# A nanobody against a Solanum pentatricopeptide repeat protein

## The starting interface

The starting design is a nanobody that lies across several helices of a pentatricopeptide repeat-containing protein from Solanum, possibly a single domain of it.

Target: MEVESLKLFEQFQEIGLKPDKLTFPIVLKICGHCLMIGTGGSLHLMAVKSGFSSDLHVNNTLLRMYARFGLIRFARQLFDEMLERDIVSWSSMMAAYVHWSDT

Starting nanobody: QVQLVESGGGLVQPGGSLRLSCAASGFTFSNYILSWVRQAPGEGFEWVSSILTDGSTEDGDSAKGRFTTSRDDAKNTLYLQMSNLQPEDTGVYYCATLGLSGSGEAVGSWGQGTQVTVSS

A model of the two together, with the target as the first chain:
Amino acid sequence: MEVESLKLFEQFQEIGLKPDKLTFPIVLKICGHCLMIGTGGSLHLMAVKSGFSSDLHVNNTLLRMYARFGLIRFARQLFDEMLERDIVSWSSMMAAYVHWSDT
Amino acid sequence: QVQLVESGGGLVQPGGSLRLSCAASGFTFSNYILSWVRQAPGEGFEWVSSILTDGSTEDGDSAKGRFTTSRDDAKNTLYLQMSNLQPEDTGVYYCATLGLSGSGEAVGSWGQGTQVTVSS
């Protein structure tokens, strides 16, 4: 499943399409599942430059992506920098700590 | 008000080294995660590295094993030490504040960039 998602994502990038508000969560989720740390960080930059850094869904997906990478302190500092948080923001950080504390 | 100014770029031969600096002002530097990003000609932005408030770093694929990111909170300065540079490292290097919210004064701020050119 992740291999096919990665192939499709690579094709998406090759044709020069830029993610939009609906596409960013999908590609960030792929990066998180596939542990594509460098690509995920670059997509974070693209989201900021494209004006999606205030979108709570995009931000929650970024938070979960970094948590999946095991970058828990990084995810926590990003969470602390957020000015607006909803129940998903809080539950994502709690789930991340539970997941990584078991390992 | 918020200002990020990169310097230290230049022309270098393959295998060479450069040290980039980013001078920051207008915000409480020690409270922010700082990042290096680059853009090669005709390409999108690439995340190079980020450095947390405690000085620990997270590196993108291009930085692993070759680049070292550091910060000096007393001087409000971010550094990127680059080694074993290759032509693929050519591009404009920016320092940036990255966060998950665009509402903080410094969040989403970028410098003007410094050109790094690796050529024979």

All structures and outcomes here are computed, not measured, with binding changes reflecting how a structure prediction model scores each interface. Residues are numbered sequentially along each chain, not by an antibody scheme.

The nanobody's framework covers one side of the site: Val37 and Trp47 meet target Leu45, while Phe45 and Trp110 rest on target Lys49. Its binding loops cover the rest. Ile33 of CDR1 lies against target Phe74, Gln77 and Leu78, CDR2 gathers around target Arg73, Phe74 and Gln77, and CDR3 contributes Leu98 and Leu100.

Each step mutates the running best, initially this design, and is compared with it. All mutations are in the nanobody.

## CDR2 and the contacts of CDR3

Step 1 changes serine 50 to lysine and leucine 100 to methionine, and is predicted to diminish binding. Ser50 sits against target Phe74, and Leu100 among target Asn59, Leu62, Leu63, Leu78 and Met82. The variant has no reliable pose, so its contacts are unknown. A long, charged lysine may fit poorly against the ring, though methionine could also be responsible.

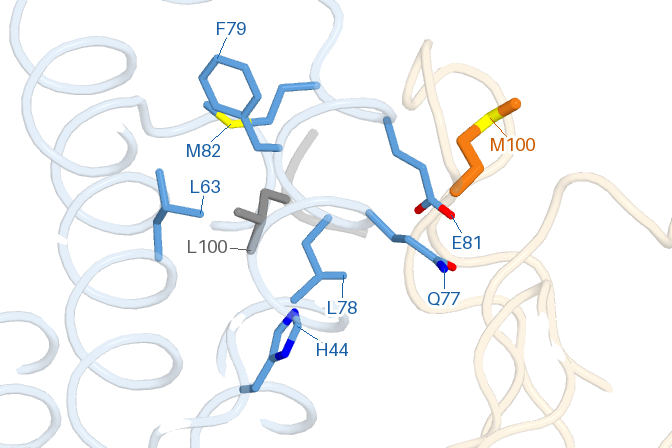
Leucine 100 to methionine, overlaid on the earlier pose near target Leu63, Leu78 and Met82, with the old side chain gray, the new one orange and target residues blue. These views use one predicted model apiece and draw its polar contacts as dashes; only those that persist from model to model count as bonds in the text.

In step 2, leucine 52 becomes glutamine, aspartate 54 threonine and glycine 108 tyrosine. The result is inferior by the score and cannot be placed confidently. Leu52 presses on target Arg73 and Phe74, Asp54 forms a salt bridge with that arginine, and Gly108 grazes target Val48. Losing both a hydrophobic contact and a charge pair is a plausible cost.

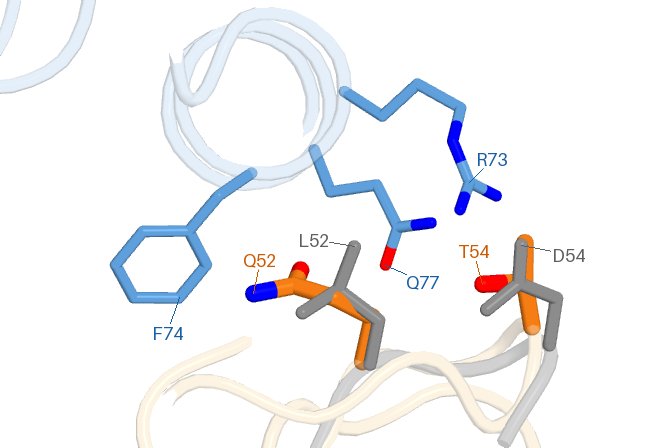
Leucine 52 to glutamine and aspartate 54 to threonine, overlaid on the earlier pose beside target Arg73, Phe74 and Gln77.

Step 3, leucine 52 to asparagine with glutamate 58 to aspartate, is computed to be unfavorable. Its pose is uncertain. Asparagine is close to leucine in size but polar, so it may cover target Phe74 poorly, and the shorter aspartate may not reach target Leu71 as Glu58 does.

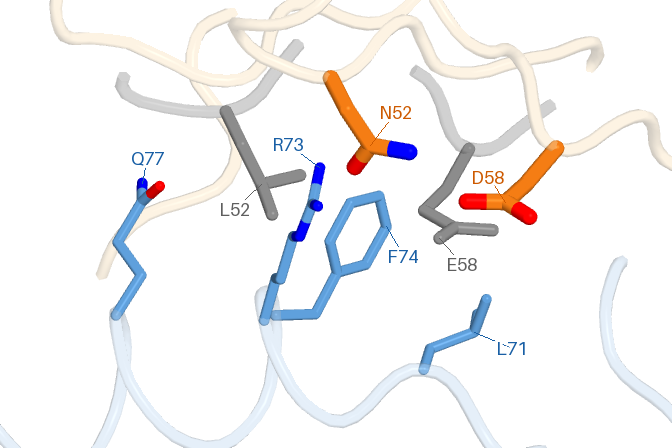
Leucine 52 to asparagine and glutamate 58 to aspartate, with target Leu71, Arg73, Phe74 and Gln77.

Step 4 combines leucine 52 to valine, glutamate 58 to tryptophan and glycine 108 to phenylalanine. It is predicted to be deleterious, and no dependable pose emerges. Valine stays hydrophobic but has less reach toward target Phe74, while the new rings need room near target Leu71 and Val48. The starting design remains the running best.

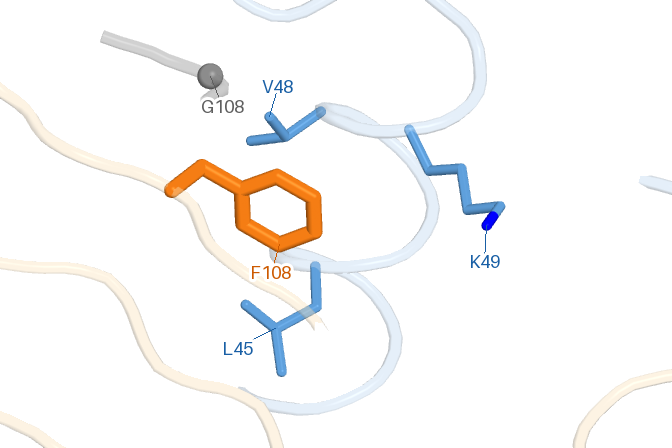
Glycine 108 to phenylalanine, with target Leu45, Val48 and Lys49.

Step 5 changes only serine 56 to alanine, and is predicted to boost binding. The serine's hydrogen bond to target Arg73 disappears, leaving a glancing contact. Elsewhere, Glu58 settles on target Phe74 and Ser101 gains a backbone hydrogen bond with target Ser53, while Thr53 stops packing against target Gln77. The bond to the arginine appears dispensable, and the gain may come from these small adjustments. Ala56 is carried forward.

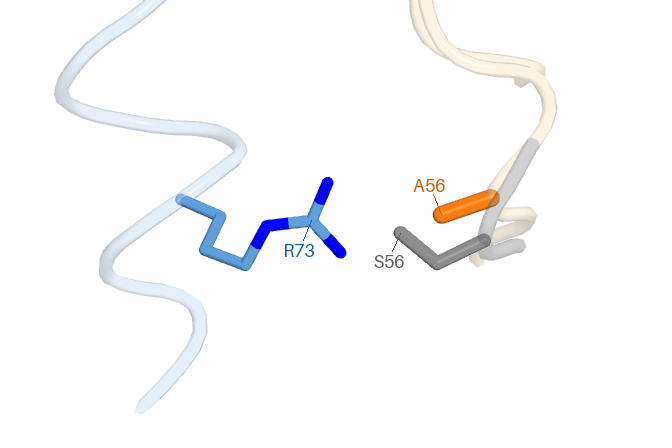
Serine 56 to alanine, beside target Arg73.

## Along the CDR3 loop

Threonine 97 to valine and glycine 108 to proline make up step 6, which is inferior by the score. Both original residues only brush target Val48, and the variant's placement is unclear, so contacts explain little. Proline restricts the backbone and may disturb the base of CDR3.

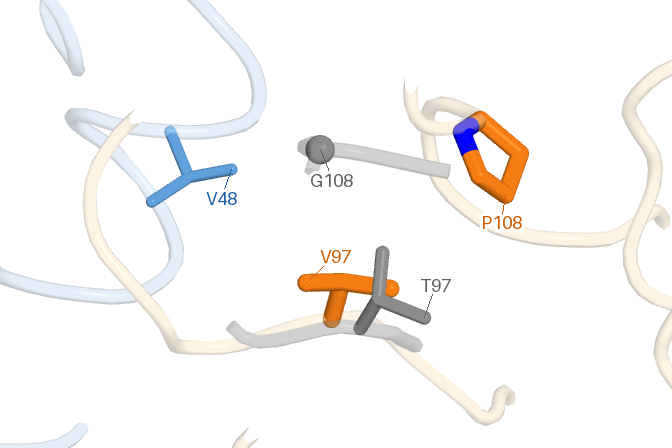
Threonine 97 to valine and glycine 108 to proline, near target Val48.

Step 7 changes leucine 52 to phenylalanine, alanine 56 to asparagine and leucine 100 to arginine. Predicted binding falls sharply, with no trustworthy pose. Ala56 has little contact to lose, but Leu52 now meets target Arg73, Phe74 and Gln77, where a ring may not fit. Arginine also brings charge into the largely hydrophobic surroundings of Leu100.

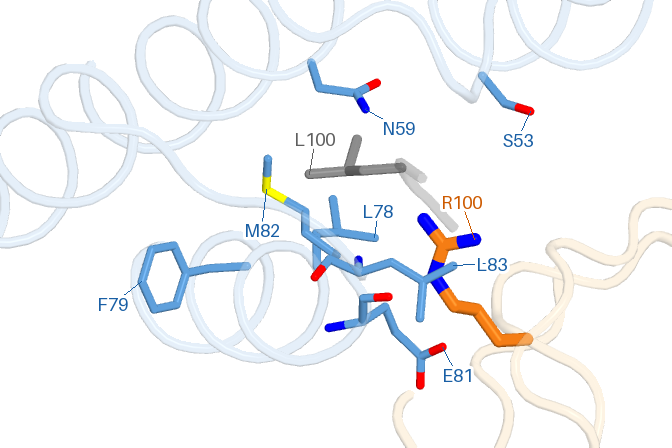
Leucine 100 to arginine, overlaid on the earlier pose near target Asn59, Leu78, Glu81 and Met82.

In step 8, threonine 53 becomes glutamine, leucine 98 tryptophan and leucine 100 tyrosine. This is computed to be strongly unfavorable, and the docking is uncertain. Thr53 hydrogen-bonds to target Gln77, and Leu98 lies on target His44, Leu45 and Phe74. Glutamine may upset the bonding geometry, or the two large rings may crowd CDR3.

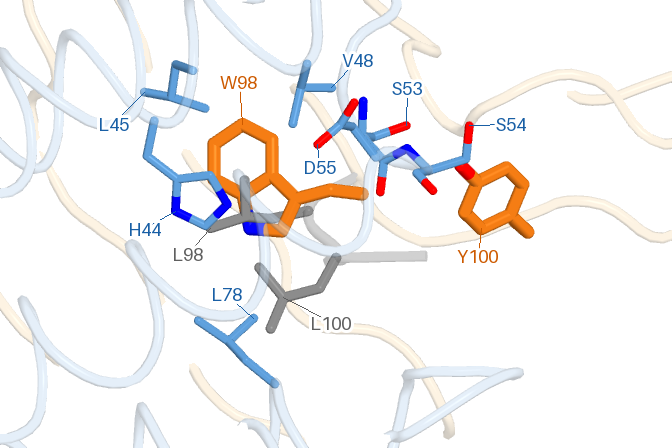
Leucine 100 to tyrosine and leucine 98 to tryptophan, overlaid on the earlier pose near target His44, Leu45, Ser53 and Leu78.

Step 9 brings leucine 100 to aspartate, glycine 102 to tyrosine and valine 107 to isoleucine, and is far inferior by the score. No pose is well supported. Gly102 only skims target Ser53 and Leu83, and Val107 has no persistent contact, so suspicion falls on placing a carboxylate among the target's leucines. The Ala56 variant stays the running best.

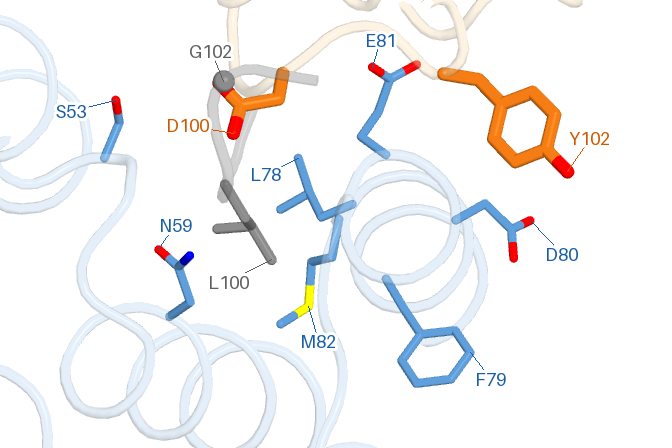
Leucine 100 to aspartate and glycine 102 to tyrosine, overlaid on the earlier pose near target Asn59, Leu78 and Glu81.

## Around target Phe74, Leu78 and Glu81

Step 10 changes alanine 56 to tryptophan and leucine 98 to tyrosine, and is predicted to boost binding greatly. Trp56 lies against target Arg73, which alanine scarcely reached, and an indole ring is a good partner for arginine. Tyr98 keeps the leucine's contacts with target His44, Leu45 and Phe74, using a broader surface.

The surrounding fit shifts too. Tyr32, Ser35 and Thr53 gain packing on target Glu81, Leu45 and Gln77 respectively, while Leu100 loses its steady hold on the target. Neither mutation can be credited alone, and both are carried forward.

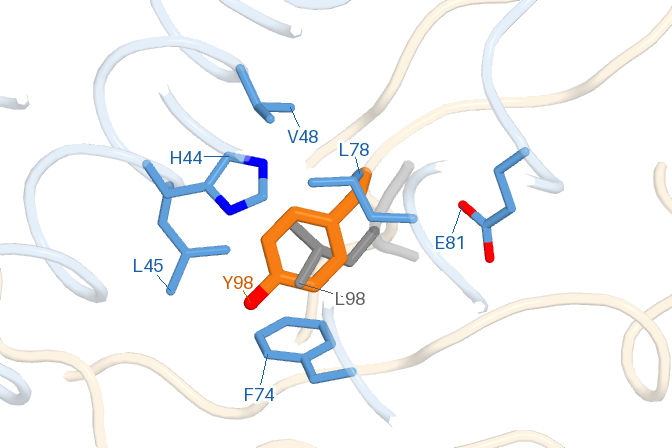
Leucine 98 to tyrosine, with target His44, Leu45, Phe74 and Leu78.

Step 11 changes tyrosine 32 to arginine, leucine 100 to histidine and serine 101 to glycine. The combination is predicted to be beneficial. Arg32 replaces simple packing on target Glu81 with a salt bridge, and His100 meets target Leu78, Glu81 and Met82, a mixed surface that plausibly suits a polar ring. Position 101 trades a faint contact with target Glu81 for faint ones with target Ser54 and Leu83. Unlike earlier replacements at 100, histidine succeeds a leucine that was already disengaged. This variant becomes the running best.

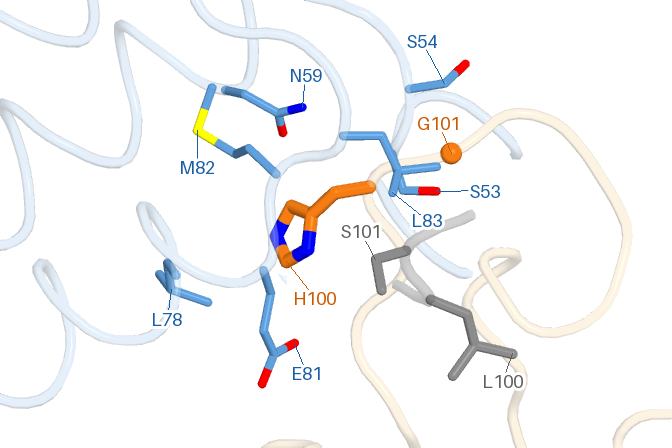
Leucine 100 to histidine and serine 101 to glycine, with the old binder overlaid on the new pose near target Ser54, Leu78, Glu81 and Met82.

Step 12, serine 35 to aspartate, tyrosine 98 to lysine and glycine 102 to phenylalanine, is predicted to be highly deleterious. Lys98 retains target His44 and Leu45 but loses Phe74 and Leu78, which the tyrosine had come to cover. Asp35 still meets target Leu45, so two charges now face a hydrophobic residue, a likely penalty. Phe102 merely grazes target Glu81. Trp47 gains contact with target Ile37, but Thr53 loses a hydrogen bond to target Gln77.

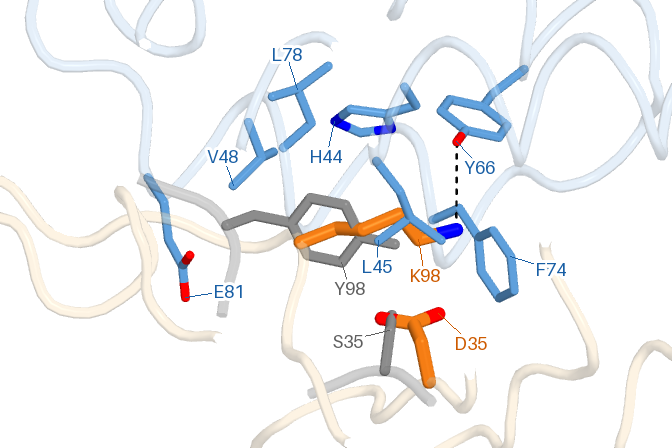
Tyrosine 98 to lysine and serine 35 to aspartate, with target His44, Leu45, Phe74 and Leu78.

In step 13, isoleucine 33 becomes threonine, alanine 96 proline and glycine 101 glutamate. The variant is far inferior by the score. Thr33 adds a hydrogen bond to target Glu81 but gives up the isoleucine's packing on target Phe74, Gln77, Leu78 and Glu81, probably a poor trade. Pro96 presses more closely on target Leu45, and Glu101 finds no stable partner. Thr53 and Trp110 also lose hydrogen bonds, and Tyr98 leaves target Leu78.

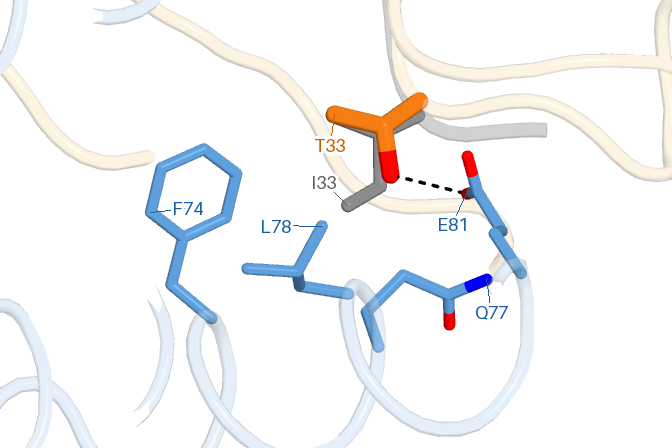
Isoleucine 33 to threonine, with target Phe74, Gln77, Leu78 and Glu81.

Step 14 changes arginine 32 to proline, isoleucine 33 to tyrosine and glycine 101 to threonine, and is computed to be very unfavorable. The pose is unresolved. Proline cannot form the salt bridge to target Glu81, and tyrosine may overfill the space Ile33 occupies. Gly101 had little contact to lose.

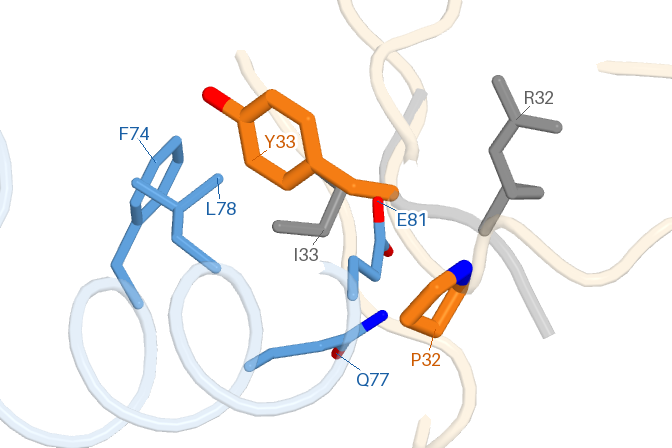
Isoleucine 33 to tyrosine and arginine 32 to proline, overlaid on the earlier pose near target Phe74, Gln77, Leu78 and Glu81.

Step 15, isoleucine 33 to phenylalanine alone, is predicted to diminish binding. Phe33 keeps target Gln77, Leu78 and Glu81 but loses Phe74. Tyr98 also comes off that ring, and Thr53 loses packing and a backbone hydrogen bond at target Gln77. With the threonine and tyrosine variants, this suggests that position 33 depends on shape as well as hydrophobicity.

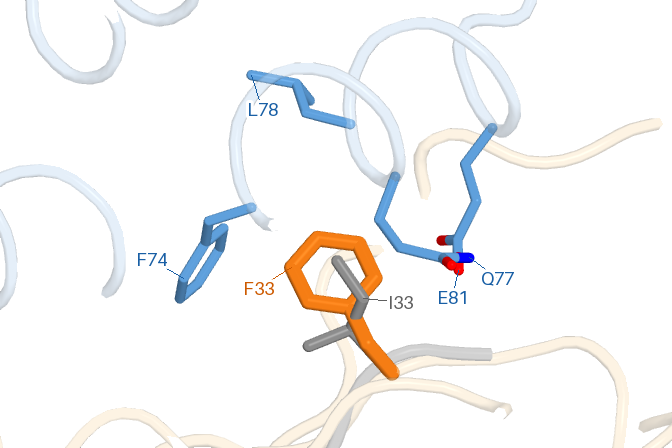
Isoleucine 33 to phenylalanine, with target Phe74, Gln77, Leu78 and Glu81.

## Beside target Arg73 and Ser54

Step 16 changes only leucine 52 to phenylalanine, and predicted binding drops steeply. The leucine nestles against target Arg73, Phe74 and Gln77, whereas the variant has no convincing pose. Variants with polar or smaller residues here also fared worse, suggesting a close fit to leucine, though only phenylalanine is tested alone.

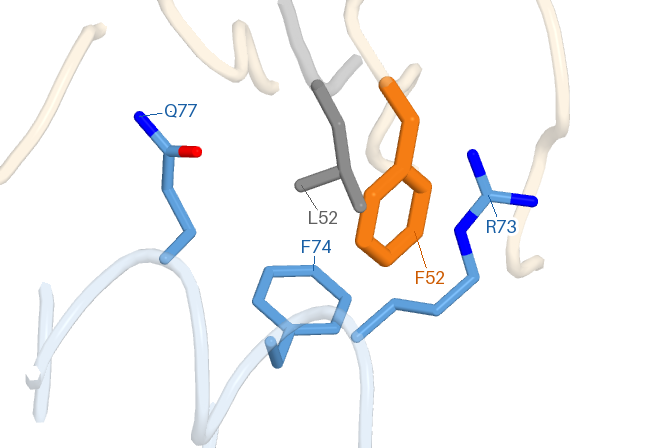
Leucine 52 to phenylalanine, with target Arg73, Phe74 and Gln77.

Glycine 102 to glutamine, step 17, is predicted to be neutral. Glutamine packs against and hydrogen-bonds to target Ser54, which glycine hardly touches. A bond at this edge may do little more than replace bonds to water. The running best keeps its glycine.

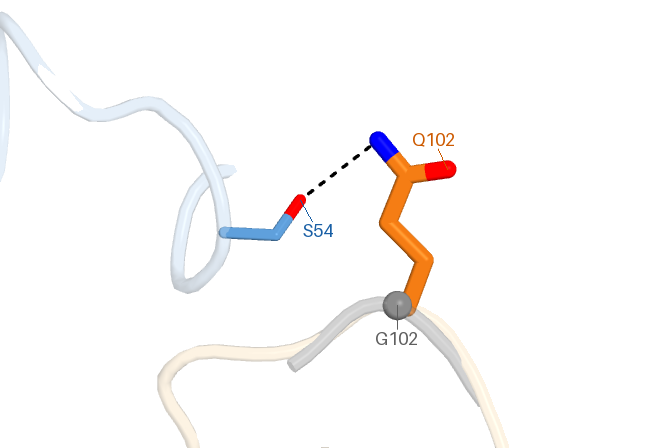
Glycine 102 to glutamine, beside target Ser54.

## What the target wants

The best design overall comes from step 11 and carries Arg32, Trp56, Tyr98, His100 and Gly101. It is far superior to the start by the score, and its interface is predicted with confidence.

Final nanobody: QVQLVESGGGLVQPGGSLRLSCAASGFTFSNRILSWVRQAPGEGFEWVSSILTDGWTEDGDSAKGRFTTSRDDAKNTLYLQMSNLQPEDTGVYYCATYGHGGSGEAVGSWGQGTQVTVSS

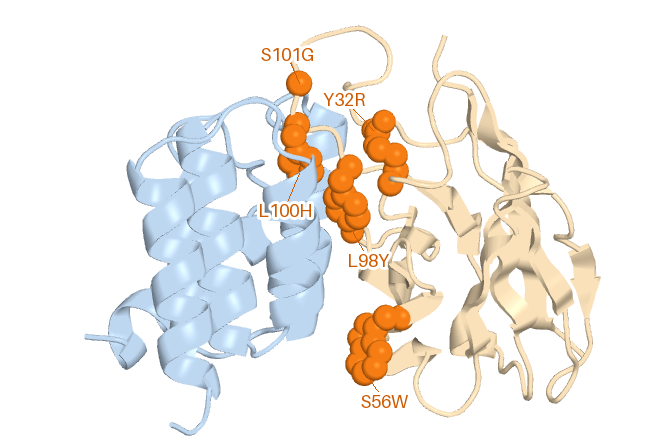
The final complex, with the target pale blue, the nanobody pale orange and side chains that differ from the start as orange spheres.

The predictions favor close hydrophobic coverage of target Leu45, Phe74 and Leu78. On the nanobody, Ile33 and Leu52 supply fitted aliphatic side chains, and Tyr98 spans the patch. The framework's Val37, Phe45, Trp47 and Trp110, never varied, hold the side around target Leu45 and Lys49.

Around this core, the favored design pairs target Arg73 with Asp54 and the ring of Trp56, and target Gln77 with the hydrogen bonds of Thr53. Target Glu81 is met by the positive charge of Arg32 and the polar ring of His100. Support for Arg32, Trp56, Tyr98 and His100 comes only from combined mutations.

The predictions disfavor phenylalanine at 33 or 52 and, less certainly, polar residues there or charges at 35 and 98. They give no reason to trade core packing for a hydrogen bond: removing one at 56 is computed to help, and adding one at 102 makes no appreciable difference.